# Fitting a minibinder to a Luteibacter DUF4019 protein

A surface that mixes oily patches with charges poses an awkward chemical problem: a binder has to cover the nonpolar parts without stranding polar groups away from water. The site on this DUF4019 domain-containing protein from Luteibacter was such a surface, with aromatic and aliphatic side chains lying among arginines across helices, strands and loops.

The target, possibly one domain of the full protein: MARSGTRGYAAVDNLGKMRALAEFLTIGPGIDTPLRSIDSAVATATHWVELSNTHQAEAMWEAADILMRDRVPLADWLRYLIGLRAQLGRFRARDWFEITRVVDPKGLPEGDYLNVVFHARYSQGDVQESISLAPVQGGWSPVGYVIRPVQPDTRGREDEQAF

The starting 80-residue minibinder: MIDDGDIFAIFLGLQMGFSPEEVLEKLEEKYGDIDYDELDEKLEFLSKLSGMFFFFGFDEEELDEFEEKIEKFRNLVRRR

Predicted complex (target, then binder):
Amino acid sequence: MARSGTRGYAAVDNLGKMRALAEFLTIGPGIDTPLRSIDSAVATATHWVELSNTHQAEAMWEAADILMRDRVPLADWLRYLIGLRAQLGRFRARDWFEITRVVDPKGLPEGDYLNVVFHARYSQGDVQESISLAPVQGGWSPVGYVIRPVQPDTRGREDEQAF
Amino acid sequence: MIDDGDIFAIFLGLQMGFSPEEVLEKLEEKYGDIDYDELDEKLEFLSKLSGMFFFFGFDEEELDEFEEKIEKFRNLVRRR
Repeated sequence: MARSGTRGYAAVDNLGKMRALAEFLTIGPGIDTPLRSIDSAVATATHWVELSNTHQAEAMWEAADILMRDRVPLADWLRYLIGLRAQLGRFRARDWFEITRVVDPKGLPEGDYLNVVFHARYSQGDVQESISLAPVQGGWSPVGYVIRPVQPDTRGREDEQAF
Repeated sequence: MIDDGDIFAIFLGLQMGFSPEEVLEKLEEKYGDIDYDELDEKLEFLSKLSGMFFFFGFDEEELDEFEEKIEKFRNLVRRR
């Protein structure tokens, strides 16, 4: 049974598989730097996105990597988050759903980036929240935040790294 | 009145596979009286966002398709 991004319930079933796969993926070149562990990536993404839920949009921008701050003006960032909050309503909960690796993304310095994906529940509906992290000395630095629809509850396309 | 939350209703709707025509129809049903110049400005902002770094989770094909849908939407709005 391959489940990816189904309507909220599949996230729980996939979490253990994604953690195991993510731990396997950290065996590579970054394995001897424990500060860039998957647990630290999830913690960094969680702390950063929680700023969006506590009316700290400017602090969230200031905590972002210079890569994001140079490309996204503060005014546009504030408008973005205000609009997202208006669409989504009151925050209720989020659960880590998956993590994916993006190698050498277009338009950014070469490196192994991560997308940490949460299934998030808001009063007006559920979404996937994807937080993108750049590799930095000493850990991870946020470079992006986007929402996506929750996938249908039937079998969807598999994450390329799902079991 | 159309507000910035509608930008993200449009964003999610287009990602779910609704056409620009379908999304516009829903907005017209919701509001009845739309300031189309204001809606076009919001679509312009959405297009700007698609070119920004924080849409990092989209691949090139997804971004190209999304930008095409936004341009089609803007053409509908400009025509009324």

None of these binders was made or assayed, and all structures and binding effects are computed predictions. A script chose the replacements, all in the binder, and each variant was compared with the current lead, initially the starting design.

## 1. Met16→Val + Phe56→Tyr + Phe58→Met

Binder Met16 rested on target Pro149, while the loop residues Phe56 and Phe58 lay against target Ser132 and Arg148, respectively. The variant scored below the starting design. Val16 kept its partner and Tyr56 added target Pro105 and Leu108, but Met58 only grazed Arg148. Losing a flat ring against that arginine may have contributed.

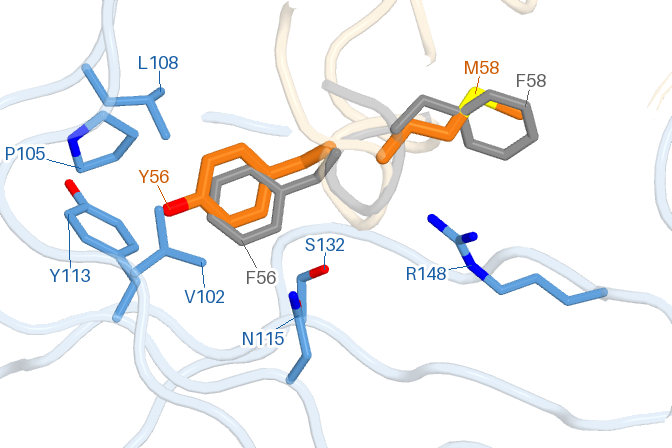
Phe56→Tyr and Phe58→Met near target Pro105, Leu108, Ser132 and Arg148, with old side chains gray, new ones orange and target residues blue. Dashes in these pictures mark polar contacts in a single prediction; the description keeps to bonds found in a majority of the models.

## 2. Gly57→Thr

Binder Gly57 hydrogen-bonded through its backbone to target Arg148. This replacement was expected to enhance affinity, and the variant became the current lead. Thr57 hydrogen-bonded to target Ser130 and packed against Val146 and Arg148, and binder Phe54 also reached Val146. Threonine's hydroxyl and methyl probably suited this half-polar patch of strand.

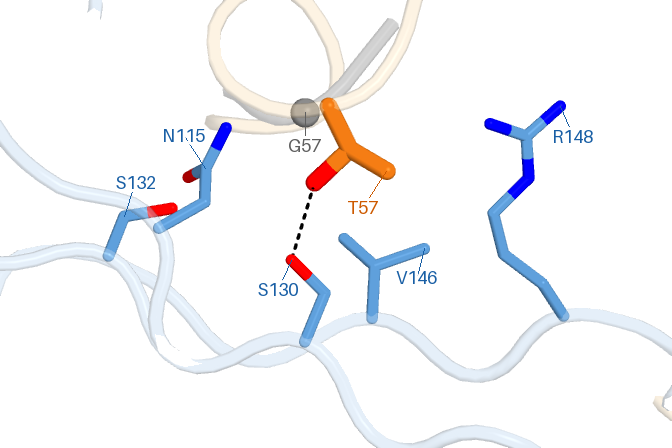
Gly57→Thr beside target Ser130, Val146 and Arg148.

## 3. Asp4→Glu + Met52→Ala + Phe53→Met

Binder Asp4 formed a salt bridge with target Arg79, and Met52 touched target Val72 and Asp76. Binder Phe53 sat among target Val72, Trp77, Tyr80, Gly144, Tyr145 and Val146. The variant scored about level with the current lead, which stayed. Glu4 preserved the bridge, Ala52 met target Arg71, and Met53 kept its partners except the valines. A long, flexible hydrophobe apparently could stand in for the ring.

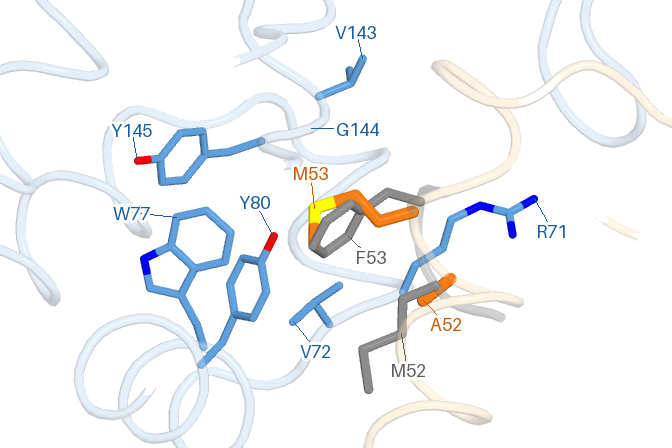
Phe53→Met and Met52→Ala among target Arg71, Val72, Trp77, Tyr80 and Tyr145.

## 4. Phe53→Val

Here the binder ring lodged between target Trp77, Tyr80 and the Gly144–Val146 strand was replaced alone. The variant scored far below the current lead. Val53 reached only Tyr80 and Val146, the binder shifted, and its Phe11 lost target Val146 and Ile147. Valine was probably too short to anchor this pocket.

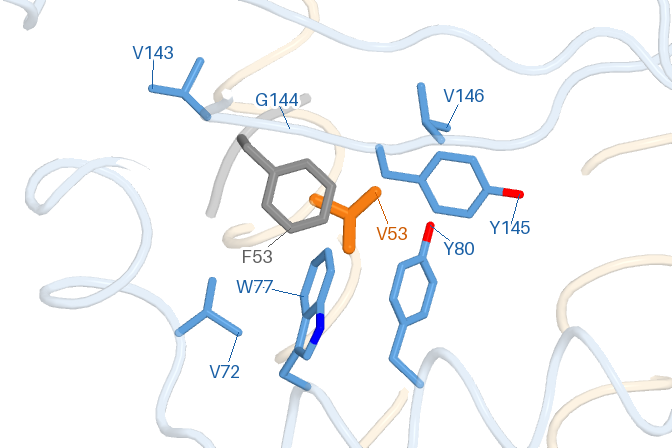
Phe53→Val among target Trp77, Tyr80, Tyr145 and Val146.

## 5. Asp4→Glu + Phe8→Ile + Arg79→Ser

In the binder's first helix, Asp4 paired with target Arg79, and Phe8 covered target Tyr80, Gly83, Leu84 and Gln87. The binder's own Arg79 had no steady partner. Together the replacements were expected to enhance affinity, and all were carried forward. Glu4 kept the bridge and reached target Ile82, Ile8 covered the same patch, and Ser79 stayed clear. Binder Thr57 gained a backbone hydrogen bond to target Arg148. Longer reach at 4 or a snugger fit at 8 may have helped, though neither was isolated.

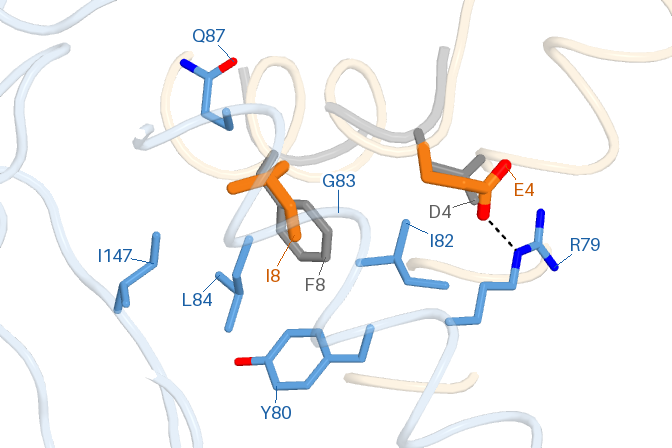
Phe8→Ile and Asp4→Glu against target Arg79, Tyr80, Ile82, Gly83, Leu84 and Gln87.

## 6. Met16→Lys + Phe18→Tyr + Lys42→Phe + Met52→Ala

Binder Met16 touched target Pro149, Phe18 touched Phe163, and Met52 touched Val72 and Asp76. Binder Lys42, in the third helix, sat near the like-charged target Arg79. Scoring above the current lead, this variant took its place. Lys16 kept Pro149, Tyr18 had no steady contact, Phe42 brushed Arg79, and Ala52 met target Arg71. Binder Gln15 gained a hydrogen bond to target Arg148 as Thr57 lost its own. Relief of charge repulsion was a plausible but unproven cause.

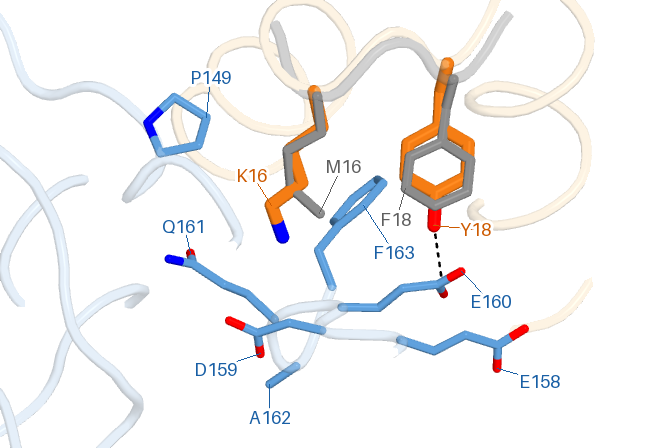
Met16→Lys and Phe18→Tyr near target Pro149 and Phe163.

## 7. Ile8→Trp + Lys26→Val + Lys48→Tyr + Phe53→Trp

Binder Ile8 lay on the target helix around Gly83, Lys26 touched target Phe163, Lys48 paired with target Asp76, and Phe53 filled its pocket. A large reduction in affinity was expected. Trp8 kept the same partners, Val26 lost contact, and Tyr48 traded the salt bridge for hydrogen bonds to target Asp76 and the Arg71 backbone. Trp53 bonded to the target's Tyr145 backbone but lost Val146. The new bonds perhaps could not offset crowding and a lost charge pair.

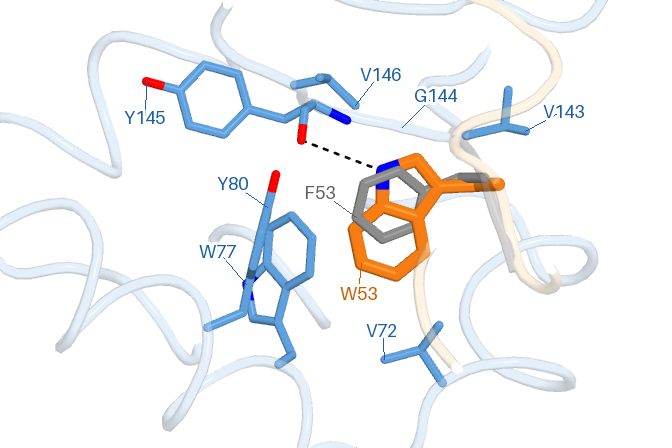
Phe53→Trp among target Val72, Trp77, Tyr80, Tyr145 and Val146.

## 8. Glu4→Tyr

Binder Glu4 packed on target Ile82 and formed a salt bridge with target Arg79. The variant scored below the current lead. Tyr4 retained the packing and hydrogen-bonded to Arg79, but the bridge was gone, as was the one from binder Glu41. A neutral hydroxyl seemed a poor substitute for a carboxylate here.

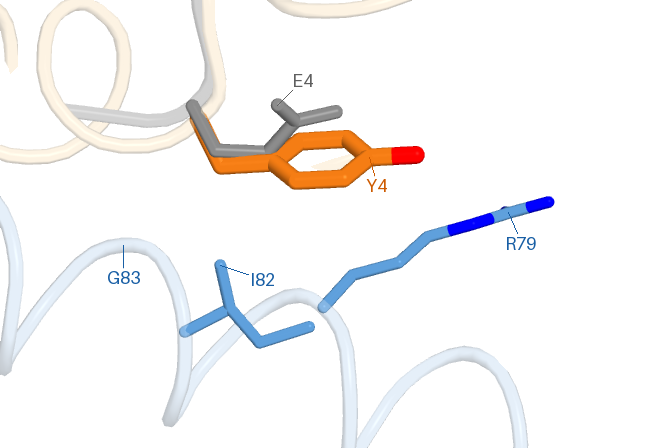
Glu4→Tyr beside target Arg79 and Ile82.

## 9. Leu12→Asp + Lys16→Leu + Ala52→Glu + Thr57→Asp

Binder Leu12 covered target Ile147, Arg148 and Pro149, with Lys16 also on Pro149. Binder Ala52 touched target Arg71, and Thr57 engaged Ser130 and Val146. This combination was expected to reduce affinity sharply. Leu16 kept its contact and Asp57 gained a salt bridge to Arg148, but Asp12 scarcely reached the target and Glu52 approached target Asp76. Lost hydrophobic cover and acid–acid repulsion probably outweighed the bridge.

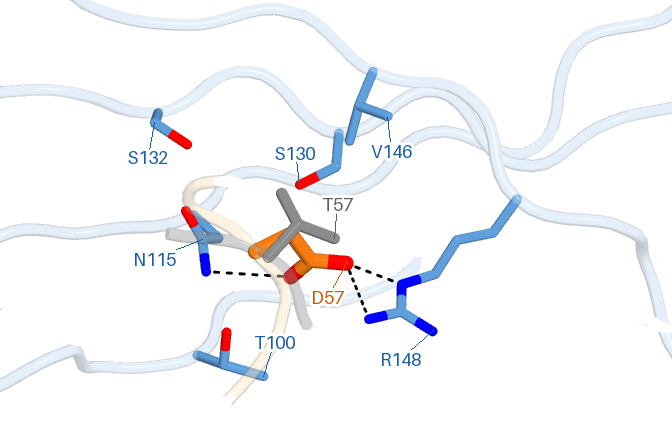
Thr57→Asp near target Ser130, Val146 and Arg148.

## 10. Phe11→Leu + Leu27→Ile + Ser79→Arg

Binder Phe11 packed against target Val146 and Ile147, whereas binder Leu27 and Ser79 had no steady partners. Expected affinity was essentially unchanged, and the current lead stayed. Leu11 only skimmed Ile147, and the other two positions remained out of contact. Binder Ile8 picked up Ile147 and Thr57 regained target Arg148, which may have compensated.

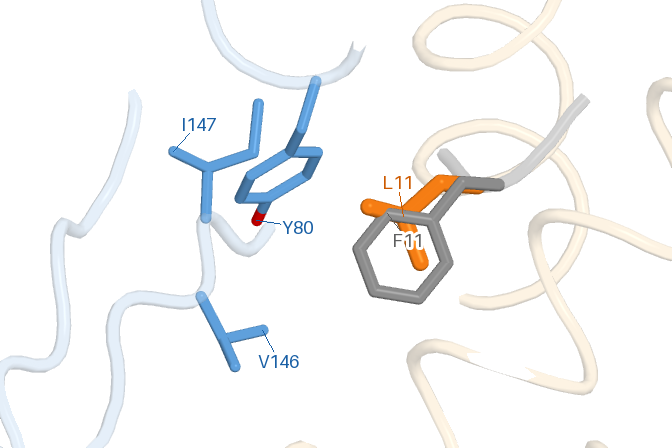
Phe11→Leu near target Tyr80, Val146 and Ile147.

## 11. Glu4→Tyr + Tyr18→Val + Phe53→Tyr + Glu62→Trp

Binder Glu4 and Glu62 paired with target Arg79 and Arg148, respectively; Tyr18 made no steady contact, and Phe53 occupied the pocket. The variant fell far below the current lead in score. Tyr4 and Trp62 still touched their arginines, without salt bridges, and Val18 stayed clear. Tyr53 lost target Val72, Gly144 and Tyr145. Missing charge pairs and a poorly accommodated hydroxyl could both have mattered.

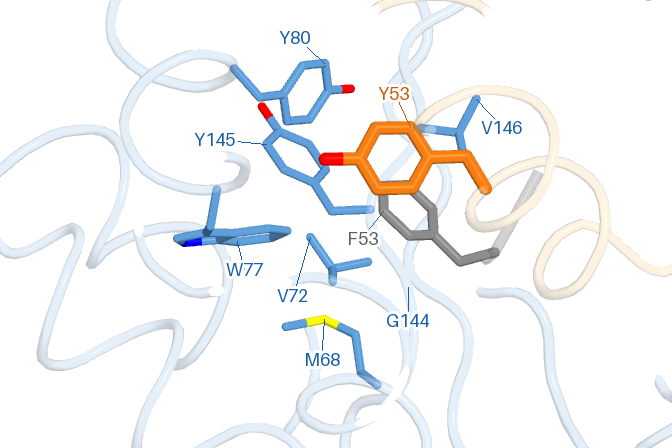
Phe53→Tyr among target Val72, Trp77, Tyr80, Tyr145 and Val146.

## 12. Lys16→Phe + Phe45→Met + Ala52→Ile + Phe56→Ala

Binder Lys16 touched target Pro149, Ala52 touched Arg71, and Phe45 spanned Asp76, Arg79 and Tyr80. In the current lead, binder Phe56 nestled among target Pro105, Leu108, Tyr113, Ser132 and Val143. These replacements were expected to reduce affinity greatly. Phe16 and Ile52 kept their partners, Met45 lost Tyr80, and Ala56 retained only a backbone hydrogen bond to target Asn115. Emptying the hollow around position 56 was a likely contributor.

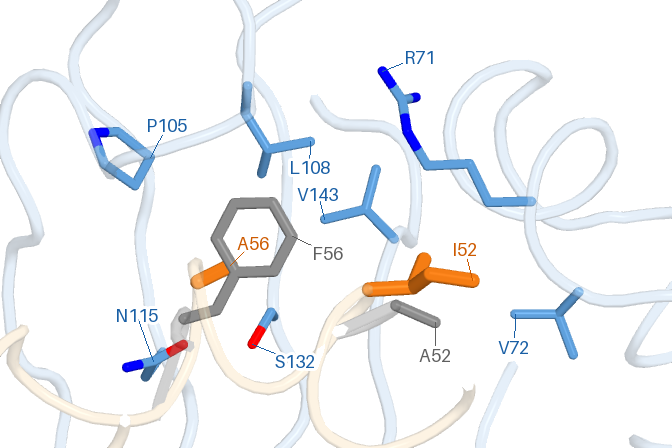
Phe56→Ala and Ala52→Ile near target Arg71, Pro105, Leu108, Asn115 and Val143.

## 13. Ile8→Leu + Ala52→Arg + Phe55→His

Binder Ile8 covered the patch around target Gly83, Ala52 touched target Arg71, and Phe55 packed on Arg71 and Leu108. The result scored far below the current lead. Leu8 kept the same partners, and Arg52 gained a salt bridge to target Asp76 and hydrogen bonding to Arg71, but His55 made only glancing contacts. Lost packing at 55 may have mattered, though the contacts did not readily explain so large a drop.

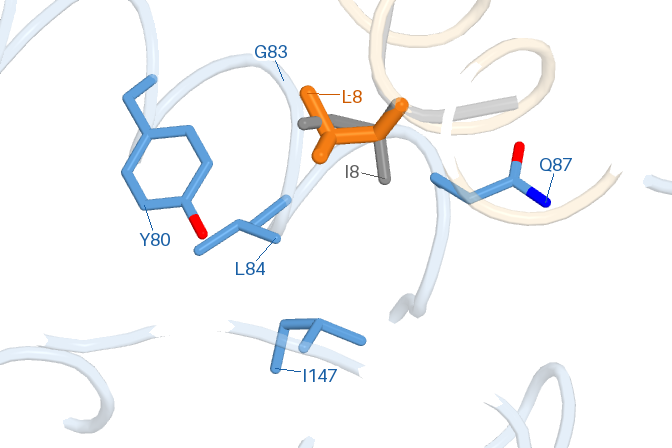
Ile8→Leu against target Tyr80, Gly83, Leu84 and Gln87.

## 14. Lys16→Pro + Val23→Ile + Phe45→Lys + Phe56→Glu

Binder Lys16 and Val23 touched target Pro149 and Phe163, respectively. Binder Phe45 lay over target Asp76, Arg79 and Tyr80, and Phe56 filled the hollow by Leu108. The variant scored far below the current lead, and no reliable binding arrangement emerged, so its contacts could not be read. Proline may have disturbed the first helix, and charges were probably poor substitutes for the packed rings.

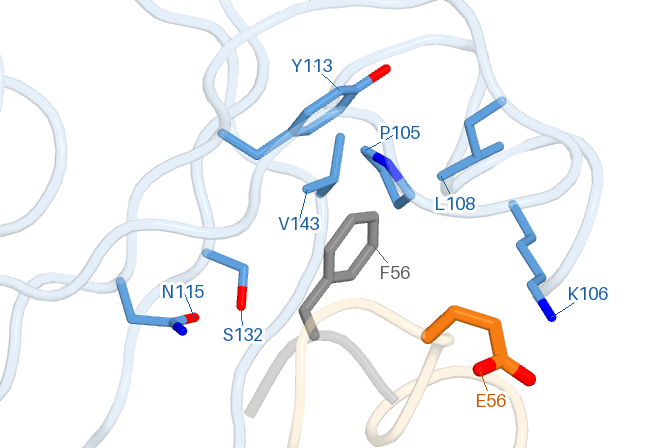
Phe56→Glu, with the variant laid onto the earlier design's pose, near target Pro105, Leu108, Tyr113 and Val143.

## 15. Glu4→Asp + Phe58→Leu + Glu62→Gln

Binder Glu4 engaged target Arg79 and Ile82, while Phe58 packed on target Val146 and Arg148, and Glu62 paired with that same Arg148. The set was expected to reduce affinity. Asp4 kept its bridge but lost Ile82, Leu58 and Gln62 hardly reached Arg148, and binder Thr57 lost its bond to target Ser130. Loosening the hold around Arg148 probably played a part.

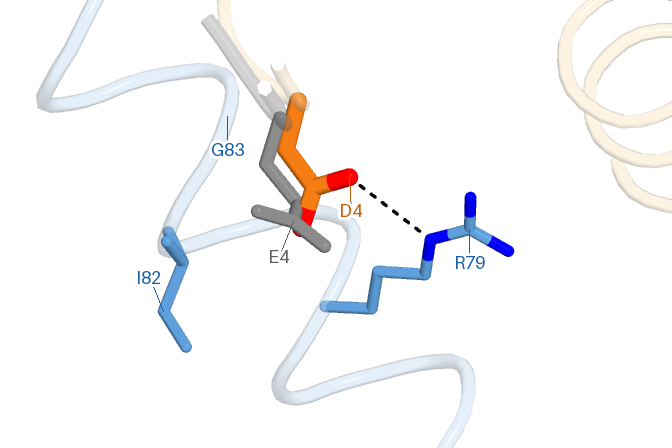
Glu4→Asp beside target Arg79 and Ile82.

## 16. Lys16→Val

Binder Lys16 rested on target Pro149. The variant scored on a par with the current lead and was not adopted. Val16 kept that contact and added target Asp159, suggesting that the lysine's charge mattered little.

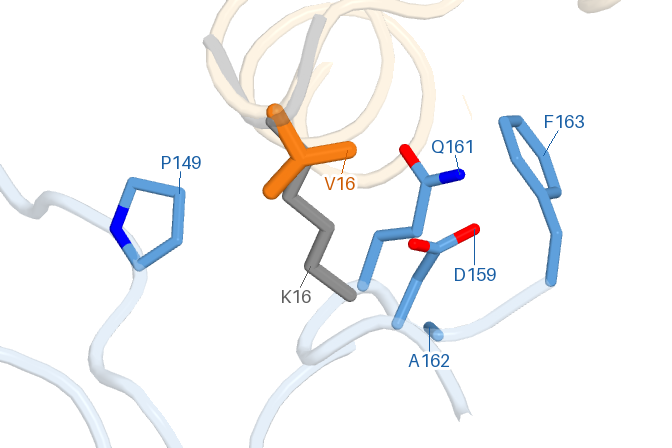
Lys16→Val near target Pro149 and Asp159.

## 17. Ile8→Tyr

Binder Ile8 packed against target Tyr80, Gly83, Leu84 and Gln87. By itself, this replacement was expected to reduce affinity substantially. Tyr8 kept those partners and reached target Ile147, but binder Phe11 lost Ile147 and Phe58 lost target Val146. The long, hydroxyl-tipped ring may have disturbed the neighboring packing.

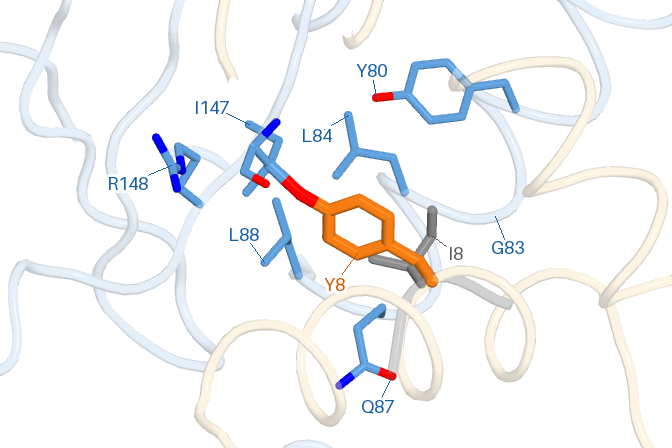
Ile8→Tyr among target Tyr80, Gly83, Leu84, Gln87 and Ile147.

## 18. Glu41→Ala + Lys48→Glu + Phe53→Tyr + Phe56→Tyr

Binder Glu41 and Lys48 formed salt bridges with target Arg79 and Asp76, respectively, and Phe53 and Phe56 filled their pockets. This variant scored far below the current lead. Both bridges vanished, Tyr53 lost the target's Gly144–Val146 strand, and Tyr56 kept only its backbone bond to target Asn115. A new salt bridge from binder Glu60 to target Lys106 apparently could not repay those losses.

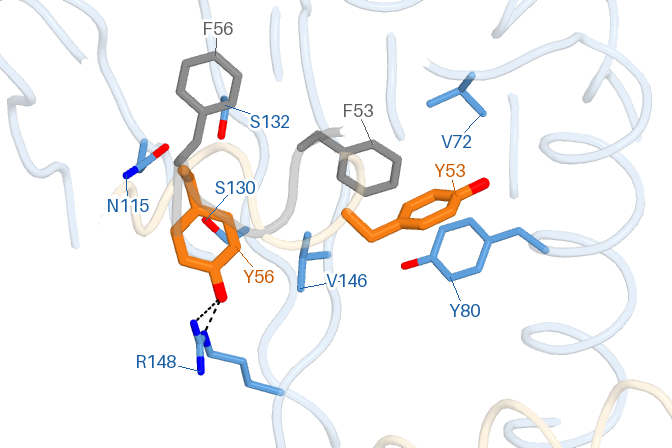
Phe53→Tyr and Phe56→Tyr near target Val72, Tyr80, Asn115, Ser132 and Val146.

## What this target wants from a binder

The best design was variant 6, which scored far above the start and had a confidently predicted interface. It carried Asp4→Glu + Phe8→Ile + Met16→Lys + Phe18→Tyr + Lys42→Phe + Met52→Ala + Gly57→Thr + Arg79→Ser.

Its sequence: MIDEGDIIAIFLGLQKGYSPEEVLEKLEEKYGDIDYDELDEFLEFLSKLSGAFFFFTFDEEELDEFEEKIEKFRNLVRSR

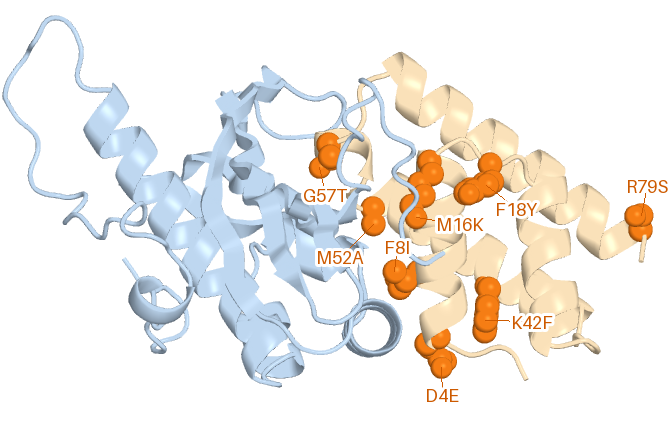
The whole final complex, with the target pale blue, the binder pale orange and side chains that differ from the start as orange spheres.

The predictions favored an aromatic binder loop spread over the target's hydrophobic patches. Position 53 suited phenylalanine, or possibly methionine, to reach target Trp77 and Tyr145, and position 57 suited threonine beside target Ser130 and Val146. Phenylalanines at 55, 56 and 58 appeared worth keeping, although they were replaced only alongside other residues.

On the binder's helices, the predictions favored isoleucine at 8 and hydrophobic cover from Leu12 and Phe45, with more latitude at 11 and 16. Complementary charges completed the interface: binder Glu4 and Glu41 faced target Arg79, binder Lys48 faced target Asp76, and binder Glu62 faced target Arg148.

The clearest things to avoid, each tried alone, were valine at 53 and tyrosine at 8 or 4. Combined replacements also argued against tyrosine or tryptophan at 53, charges in place of packed hydrophobes, and acids near target Asp76. New polar contacts did not rescue the predicted affinity of variants that gave up this packing.